# Tuning a nanobody against a bacterial pyrophosphokinase

The target is 2-amino-4-hydroxy-6-hydroxymethyldihydropteridine pyrophosphokinase, a bacterial enzyme of folate synthesis. The site spans helices, strands and several loops, and the binder is a 125-residue nanobody. Every structure and binding verdict here comes from computation, not experiment.

Target sequence: MPVVYLGIGSNLGIREDNCLMAISLLEENGLKITKRSAMHETTPWGVRDQPKFINMAIEAETDISPLELLLLIKKIEGDMGRQPAVKWGPRVIDIDILLYGDMLLCEADLTIPHPLMQEREFVLRALSEIAPDIMHPVLGKTMKELFDAIAAVPEGQRGKK

Starting binder: EVQLVESGGGVVQPGRSLRLSCAASGFTISDYSMHWVRQAPGKGLEWIGNIGWTGIIIYNPSLKSLVTISRDDSTNTLYLQMNSLRAEDTAIYYCARAPRGDGFSLRPFELFDYWGKGTLVTVSS

The predicted pose of the binder on its target:
């Protein structure tokens, strides 16, 4: 069965409980969760006028296709709080496909590996916790190597005053 | 104000090369992940690739041999070099900026906070 890596985040409501609920719903729909990172709170880059996120990554096993997985994710996101009457402001939950085995896929609505994962410290931090030696299939670098490179940039230089 | 202005499009013959430019203003281009995206007539958006604020470049695997992304920090300009153009490369080509902040989904097109207006490339014999 393919091993997949998902990013999970929330910046509305009880953020940690939202992430745990998303994991529960993924399991109920056939994903076998094999690893979870710690949850990390992140500060908005530059200006602190938005709700902070809780972010994590998971490792899971599944036999559904990447497109079927995307559709399941969209259903879970909708069920968790994408009700029209309550869709104001930040998101209750975001679930993203980061990696699907060593697959390379670039379709209209789905790109694997995720095209921004190598640029997001919180993603690389979480993946380095649970799968430091997994290779990015395009870049040929491990999650640990990618995280170390991005973490070496001083926080002040990235944030600007 | 943030602006992205693409240029360099036009009509070209198959097999030729073309370089597109994206002039950025209102921000420093090397502080962000900058992307090229295209839309062929009657089709959805197709991601071409990006150059990140880390300097890492990633391409759509199906286009990797045909394109080169670069940027010139001194002119605050992003470039897309396209080679061996084919009729199916006819499209409107956009540059886009991805925010560096944490926040929303990592889905590509949902996260771009600024887009250029696009430049049309027509490959015709």
């Amino acid at each position: 069965m393919p091993v997949v890596y998902l990013g999970i985040g929330s910046n509305l409501g009880i953020r940690e409980d939202n992430c745990l609920m998303a994991i529960s719903l993924l399991e109920e729909n056939g994903l076998k969760i094999t690893k979870r990172s710690a949850m990390h709170e992140t500060t908005p880059w530059g200006v602190r006028d938005q709700p902070k996120f809780i972010n994590m990554a998971i490792e899971a096993e599944t036999d559904i296709s990447p497109l079927e997985l995307l559709l399941l994710i969209k259903k879970i996101e909708g069920d968790m709080g994408r009700q029209p009457a309550v869709k104001w402001g930040p998101r209750v939950i975001d679930i993203d496909i980061l990696l699907y085995g060593d697959m390379l896929l670039c379709e209209a609505d789905l790109t694997i590996p995720h095209p921004l994962m190598q640029e997001r410290e919180f993603v690389l931090r979480a993946l380095s916790e649970i799968a430091p030696d997994i290779m990015h299939p395009v870049l040929g670098k491990t999650m640990k190597e990618l995280f170390d490179a991005i973490a070496a940039v001083p926080e002040g230089q990235r944030g600007k005053k | 104000e943030v602006q992205l202005v693409e240029s360099g499009g036009g009509v070209v013959q198959p097999g030729r090369s073309l370089r597109l430019s994206c002039a950025a203003s209102g921000f420093t281009i090397s502080d962000y992940s900058m992307h090229w995206v295209r839309q062929a007539p009657g089709k959805g958006l197709e991601w071409i690739g990006n150059i990140g604020w880390t300097g890492i470049i990633i391409y759509n695997p199906s286009l990797k041999s045909l394109v080169t992304i670069s940027r010139d920090d001194s002119t605050n300009t992003l470039y897309l070099q396209m080679n061996s153009l084919r009729a199916e490369d006819t499209a409107i080509y956009y540059c886009a900026r991805a925010p560096r902040g944490d926040g929303f989904s990592l889905r590509p097109f949902e996260l771009f906070d600024y887009w250029g207006k696009g430049t049309l490339v027509t490959v015709s014999s």

Numbering runs sequentially along each chain, not by an antibody scheme. All swaps are in the binder, and each variant is compared with the incumbent, the best design so far.

## R100G

Arg100, in CDR3, lies against target Trp45 and Arg158, hydrogen-bonding to the latter's backbone. If we introduce R100G, should we expect the binder to improve?

Prediction: Yes, improvement is expected. Gly100 only grazes target Trp45 and Arg120, while binder Asn50 gains a hydrogen bond to target Pro115's backbone. Removing a positive charge beside target Arg158 may help, as may a more flexible loop. R100G is carried forward.

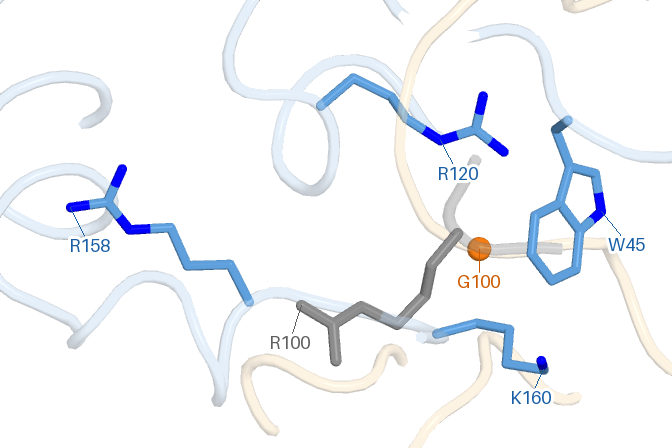
R100G with target Trp45, Arg120 and Arg158, showing the old side chain in gray, the new in orange and target residues in blue. The close-ups each come from a single predicted structure, whose polar contacts are dashed; the discussion ignores those that don't recur across predictions.

## P108Y

Pro108, in CDR3, brushes target Asp109, Thr111 and Pro115. Would replacing the incumbent with the P108Y variant improve our hit?

Prediction: No, it is modelled as a lateral change. Tyr108 lies along target Glu107 through Thr111, hydrogen-bonding at both ends, but binder Asn50 loses its new bond. Gains and losses may cancel, and the incumbent stays.

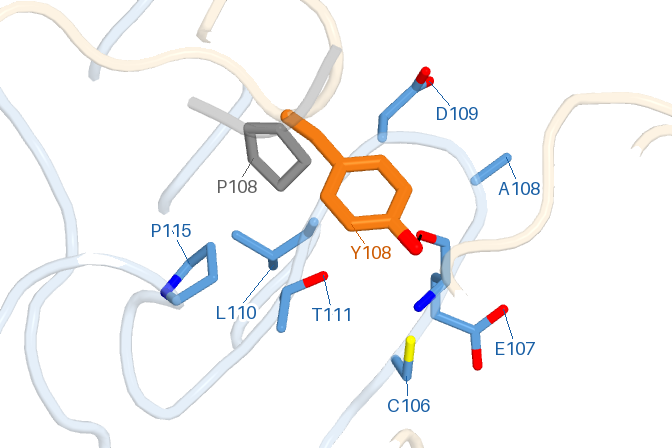
P108Y beside target Cys106 through Thr111 and Pro115.

## S33M + S105G + E110Q

Ser33, in CDR1, skims target Leu116. In CDR3, Ser105 has faint contact with target Arg82, Arg91, Asp94 and Asp96, and Glu110 with target Lys87 and Trp88. Does S33M + S105G + E110Q gain or lose affinity?

Prediction: It loses predicted affinity and is dropped. Met33 meets target Leu116 and Glu119, Gly105's backbone bonds to target Asp94, and Gln110 stays peripheral. These contacts do not explain the decline.

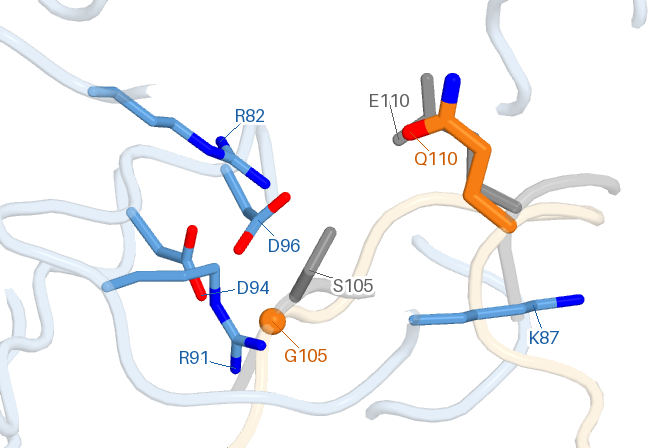
S105G + E110Q with target Lys87, Asp94 and Asp96.

## T54R

Thr54, in CDR2, hydrogen-bonds to target Glu119 through both backbone and side chain. With T54R, would the complex be more or less stable?

Prediction: Less stable in the model, with no reliable placement for the binder. Although arginine complements glutamate's charge, it is probably too long to reproduce threonine's close hydrogen bonding. Thr54 stays.

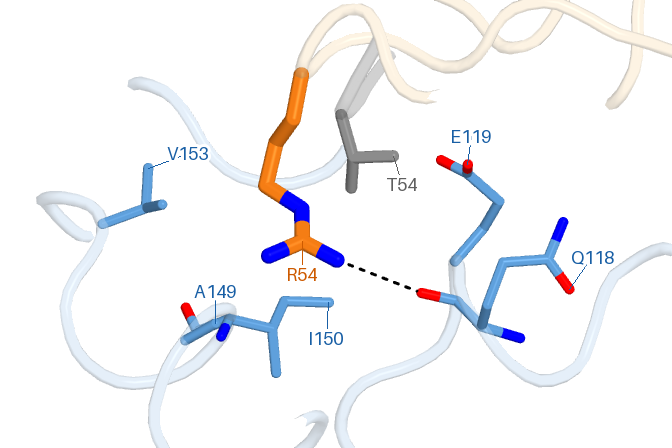
T54R with target Gln118, Glu119 and Ile150.

## Y32F + G103T + R107T

Tyr32, in CDR1, grazes target Trp45. In CDR3, Gly103 sits loosely by target Phe53, Asn55, Arg120 and Phe122, while Arg107 forms a salt bridge with target Glu77, near the like-charged target Arg82. What does Y32F + G103T + R107T do to affinity?

Prediction: Nothing meaningful; computed affinity holds steady. Phe32 settles against target Trp45, Thr103 meets target Trp88 and bonds to Arg91, and Thr107 contacts target Asp109. Losing the salt bridge and binder Asn50's bond may offset these gains. The incumbent stands.

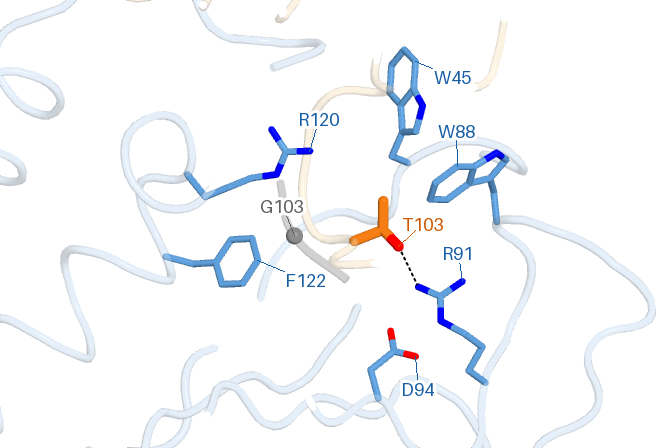
G103T with target Trp88, Arg91 and Phe122.

## I58V

Ile58, in CDR2, rests against target Gln118 and Leu139. Does I58V make this a weaker binder?

Prediction: Yes, it is expected to be weaker. Val58 contacts target Val138 and Leu139, but both it and binder Ile56 lose their packing against target Gln118. Isoleucine's extra carbon seems to help fill this patch, and Ile58 is retained.

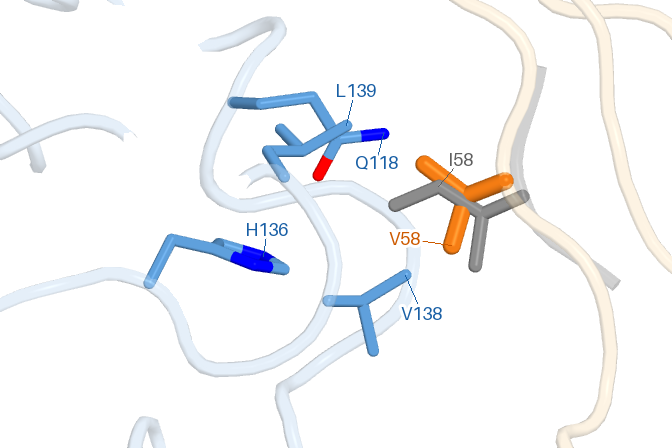
I58V with target Gln118, Val138 and Leu139.

## G52N + D102I + G103S

Gly52, in CDR2, just reaches target Glu119. In CDR3, Asp102 leans on target Pro44, and Gly103 skims target Phe53, Asn55, Arg120 and Phe122. If we introduce G52N + D102I + G103S, should we expect improvement?

Prediction: No, expect a steep decline. The modelled complex is too uncertain to supply contacts. Crowding at binder position 52 is one possibility, but the swaps cannot be separated, and none is kept.

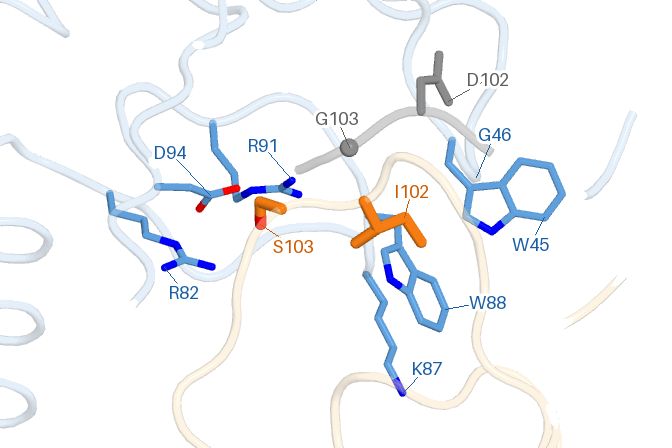
D102I + G103S laid onto the incumbent's pose, with target Trp45, Trp88 and Arg91.

## G103F

Gly103 makes only glancing contact with target Phe53, Asn55, Arg120 and Phe122. Would trading the incumbent for the G103F variant improve our hit?

Prediction: No, the computed change is lateral. Binder Pro108 gains contact with target Leu110, but the new ring hardly engages target Phe53, Arg120 or Phe122. Bulk appears tolerated here without finding a snug fit. The swap is not adopted.

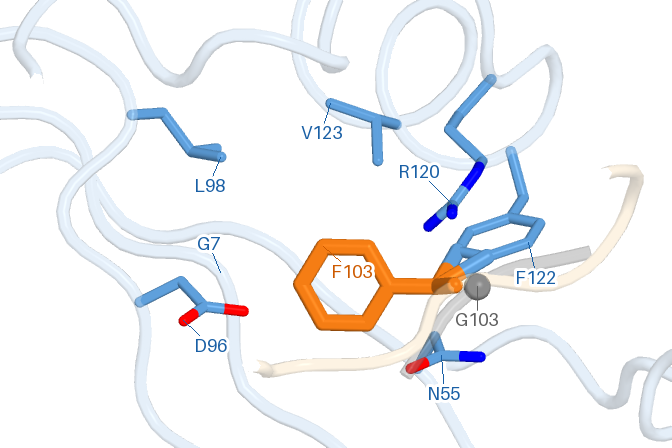
G103F with target Asn55, Arg120 and Phe122.

## P99L + F104L

In CDR3, Pro99 rests on target Trp88 and bonds through its backbone to target Arg120. Phe104 brushes target Asp94, Asp96 and Phe122. Does P99L + F104L gain or lose affinity?

Prediction: It gains predicted affinity. Leu99 keeps proline's contacts, while binder Leu104 nestles among target Gly7, Asp96, Phe122 and Val123 and makes a backbone hydrogen bond to target His114. Leucine may fit where the larger, flat ring cannot, though neither swap is tested alone. Both join the incumbent.

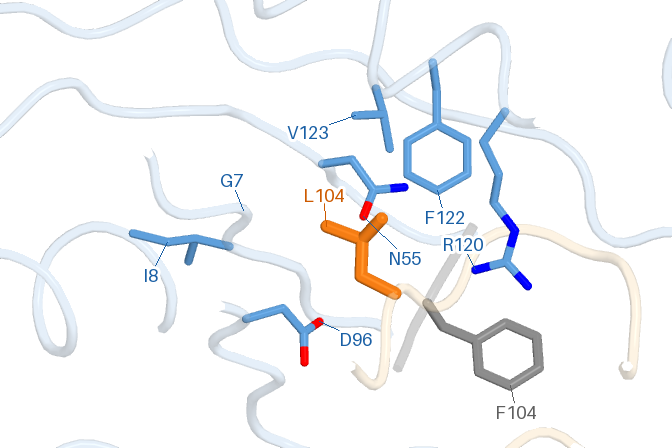
F104L with target Gly7, Asp96, Phe122 and Val123.

## G52Y

Gly52, in CDR2, has only marginal contact with target Glu119. If G52Y goes in, is the complex more or less stable?

Prediction: Far less stable in the model, and no trustworthy binding arrangement emerges. A large ring probably leaves binder Trp53 and Thr54 unable to close around target Glu119. Gly52 stays.

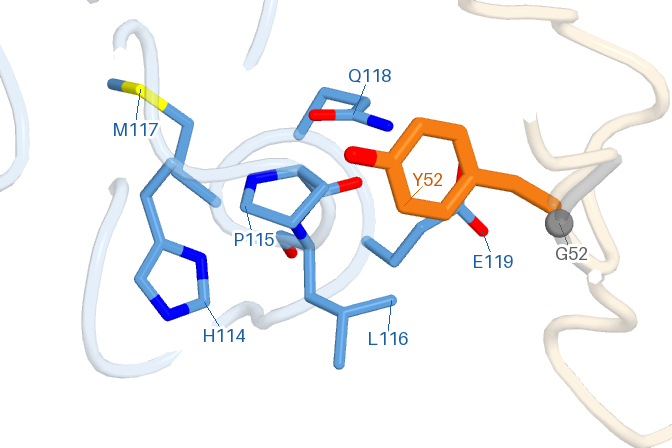
G52Y laid onto the incumbent's pose, with target His114 through Glu119.

## D102S + G103L + P108L

In CDR3, Asp102 now hydrogen-bonds to target Thr42 and lies along target Thr42 through Pro44. Gly103's backbone bonds to target Arg120, and Pro108 grazes target Thr111 and Pro115. What does D102S + G103L + P108L do to affinity?

Prediction: It raises computed affinity greatly. Ser102 keeps the bond to target Thr42, adds bonds to target Thr43's backbone, and contacts target Phe53 and Phe122. Leu103 retains the backbone bond and reaches target Phe53, while Leu108 covers target Pro115 and Leu116.

A small, neutral hydroxyl probably suits these partly aromatic surroundings better than a carboxylate, and the leucines may bury more nonpolar surface. Credit belongs to the set, which is carried forward although binder Arg107 loses its salt bridge with target Glu77.

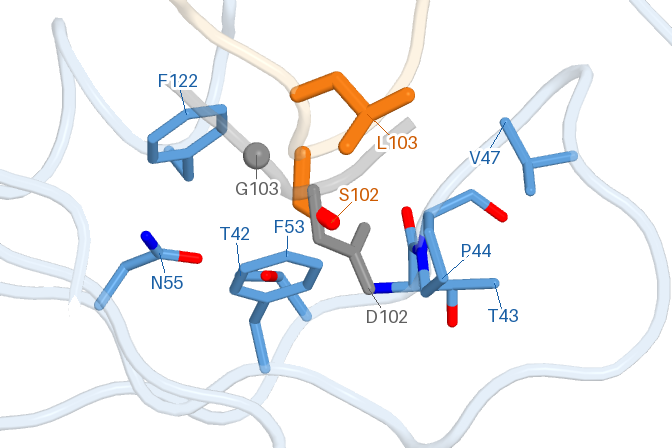
D102S + G103L with target Thr42, Thr43, Phe53 and Phe122.

## L99D

Leu99 presses against target Gly46 and Trp88, its backbone bonded to target Arg120. Does L99D weaken the binder?

Prediction: Yes, weaker binding is expected. Asp99 keeps target Trp88 and Arg120 as partners but loses Gly46, and backbone bonds from binder Ser102 and Glu110 disappear. A charge beside the tryptophan is probably costly to bury and may unsettle the loop. Leu99 remains.

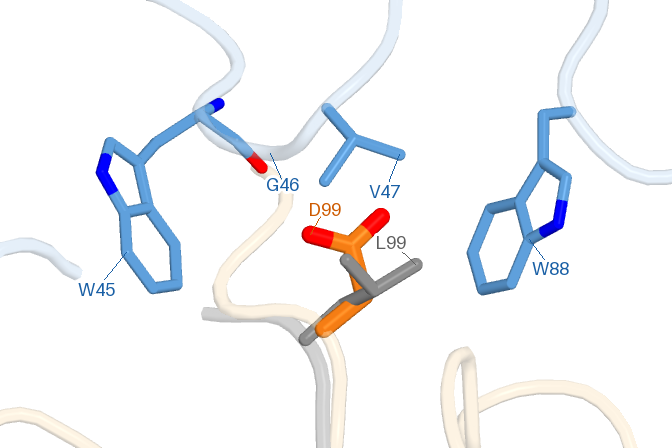
L99D with target Trp45, Gly46 and Trp88.

## G100M + L104K + F109V

In CDR3, Gly100 skims target Trp45 and Arg120, Leu104 sits against target Asp96, His114 and Val123, and Phe109 brushes target Ala108. If we introduce G100M + L104K + F109V, should the binder improve?

Prediction: No, expect a large decline. The binder shifts, with Met100 meeting target Trp45 and Gly46 and Val109 grazing target Lys87. Lys104 forms a salt bridge with target Glu77 but lies near the positive target Arg82. Vacating leucine's niche may be costly, though the other swaps could contribute. The incumbent holds.

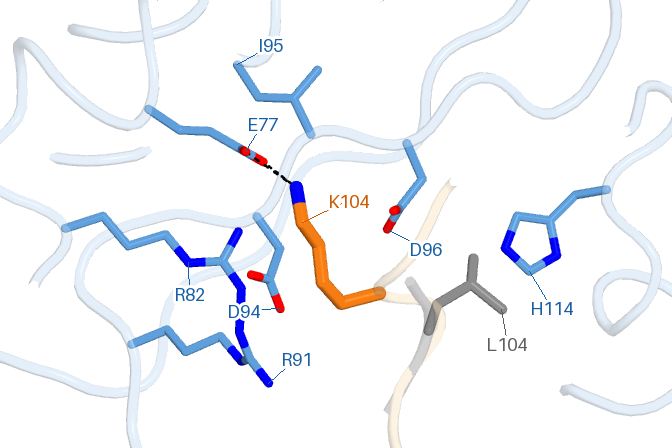
L104K with target Glu77, Arg82, Arg91 and Asp94.

## F109M + F112Y

Both residues are in CDR3, Phe109 just reaching target Ala108 and Phe112 just reaching target Lys87 and Trp88. Would moving to the F109M + F112Y variant improve our hit?

Prediction: No, a setback is expected. Both new side chains stay peripheral, but binder Leu106 loses its contact with target Ile73 and its backbone bond to target Asp96, and binder Leu108 leaves target Pro115. One or both phenylalanines may support the loop's shape, and both stay.

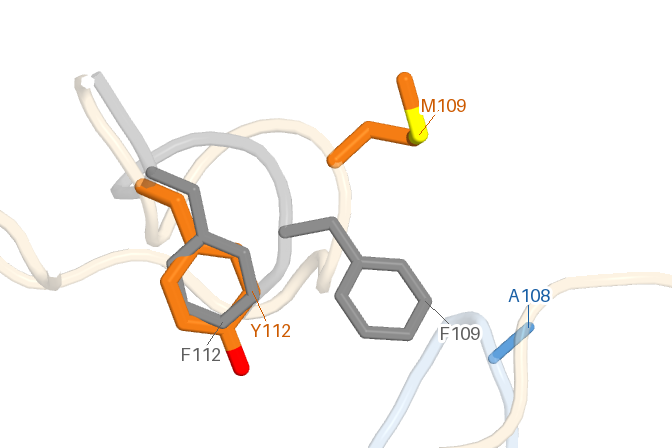
F109M + F112Y with target Ala108.

## L104Y + F112Y

Binder Leu104 is tucked against target Asp96, His114 and Val123, while Phe112 skirts target Lys87 and Trp88. Does L104Y + F112Y gain or lose affinity?

Prediction: Modelled affinity falls sharply. Tyr104 contacts target Arg120 instead, Tyr112 only brushes target Trp88, and binder Ser102 loses bonds to target Thr42 and Thr43. The ring may be too large for leucine's niche, although F112Y could share the blame. Neither is kept.

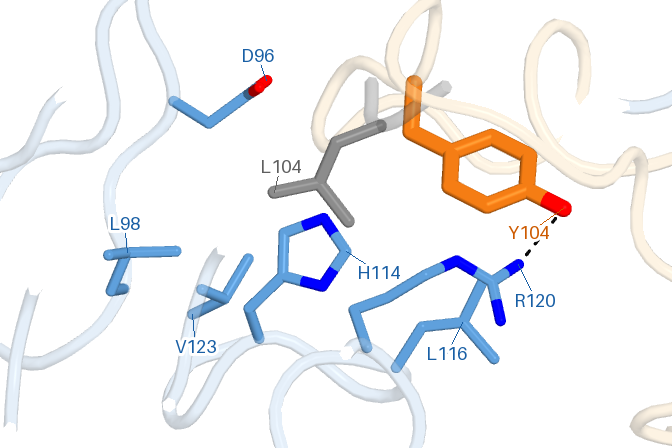
L104Y with target Asp96, His114, Arg120 and Val123.

## G52D + L104F + E110D

Gly52 grazes target Glu119, binder Leu104 contacts target Asp96, His114 and Val123, and Glu110's backbone now bonds to target Trp88. With G52D + L104F + E110D, would the complex be more or less stable?

Prediction: Much less stable as computed, with the binder's position left in doubt. Asp52 may crowd and repel target Glu119, and Phe104 may fit poorly, but no single cause is isolated. The incumbent stays.

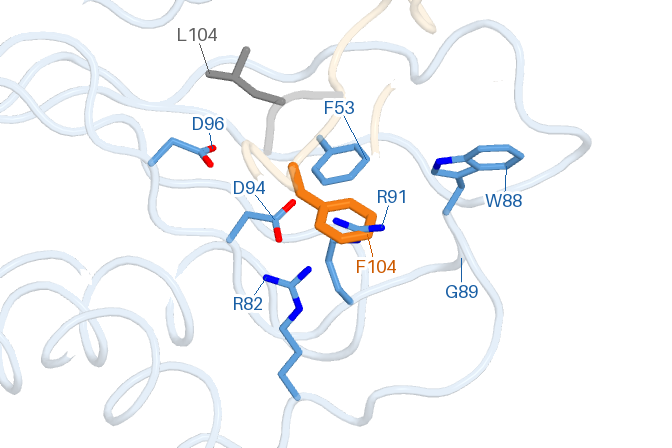
L104F laid onto the incumbent's pose, with target Trp88, Arg91 and Asp94.

## The resulting design

The best design carries P99L + R100G + D102S + G103L + F104L + P108L, all in CDR3. It is predicted to bind far better than the start, with a confidently modelled interface.

Final sequence: EVQLVESGGGVVQPGRSLRLSCAASGFTISDYSMHWVRQAPGKGLEWIGNIGWTGIIIYNPSLKSLVTISRDDSTNTLYLQMNSLRAEDTAIYYCARALGGSLLSLRLFELFDYWGKGTLVTVSS

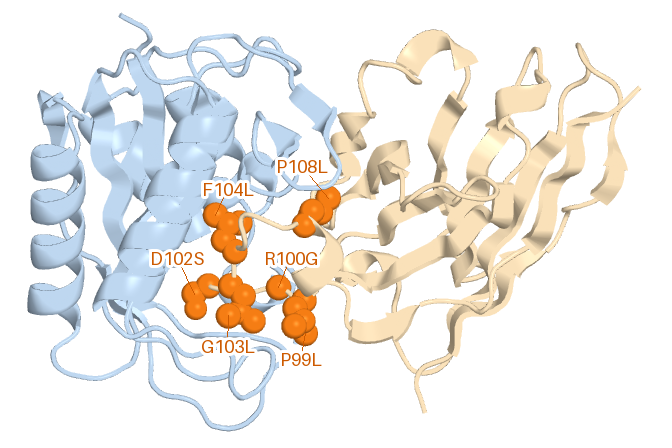
The whole final complex, with the target pale blue, the binder pale orange and side chains that differ from the start as orange spheres.

## What does this target want from a binder?

The predictions favor small or aliphatic, uncharged residues through the middle of CDR3. Binder Leu99 covers target Trp88, Leu103 meets target Phe53, Leu104 fits beside target Val123, Leu106 reaches target Leu70 and Ile73, and Leu108 covers target Pro115 and Leu116. Glycine is preferred to arginine at binder position 100, and Ser102 supplies a compact hydrogen-bonding group. Several of these preferences rest on combined swaps.

In CDR2, the predictions favor keeping Trp53 and Thr54 bonded to target Glu119, glycine at 52, and isoleucine at 58 against target Gln118 and Leu139. Framework Trp47, never varied, adds contact with target Cys106, Thr111 and Pro115.

They argue against a bulky residue at binder position 52, arginine at 54, valine at 58 and aspartate at 99. Less directly, they disfavor any side chain at 52, lysine or an aromatic ring at 104, and replacing Phe109 and Phe112 together. Extra contacts alone do not ensure better predicted binding, so judge each swap by what it also disturbs elsewhere.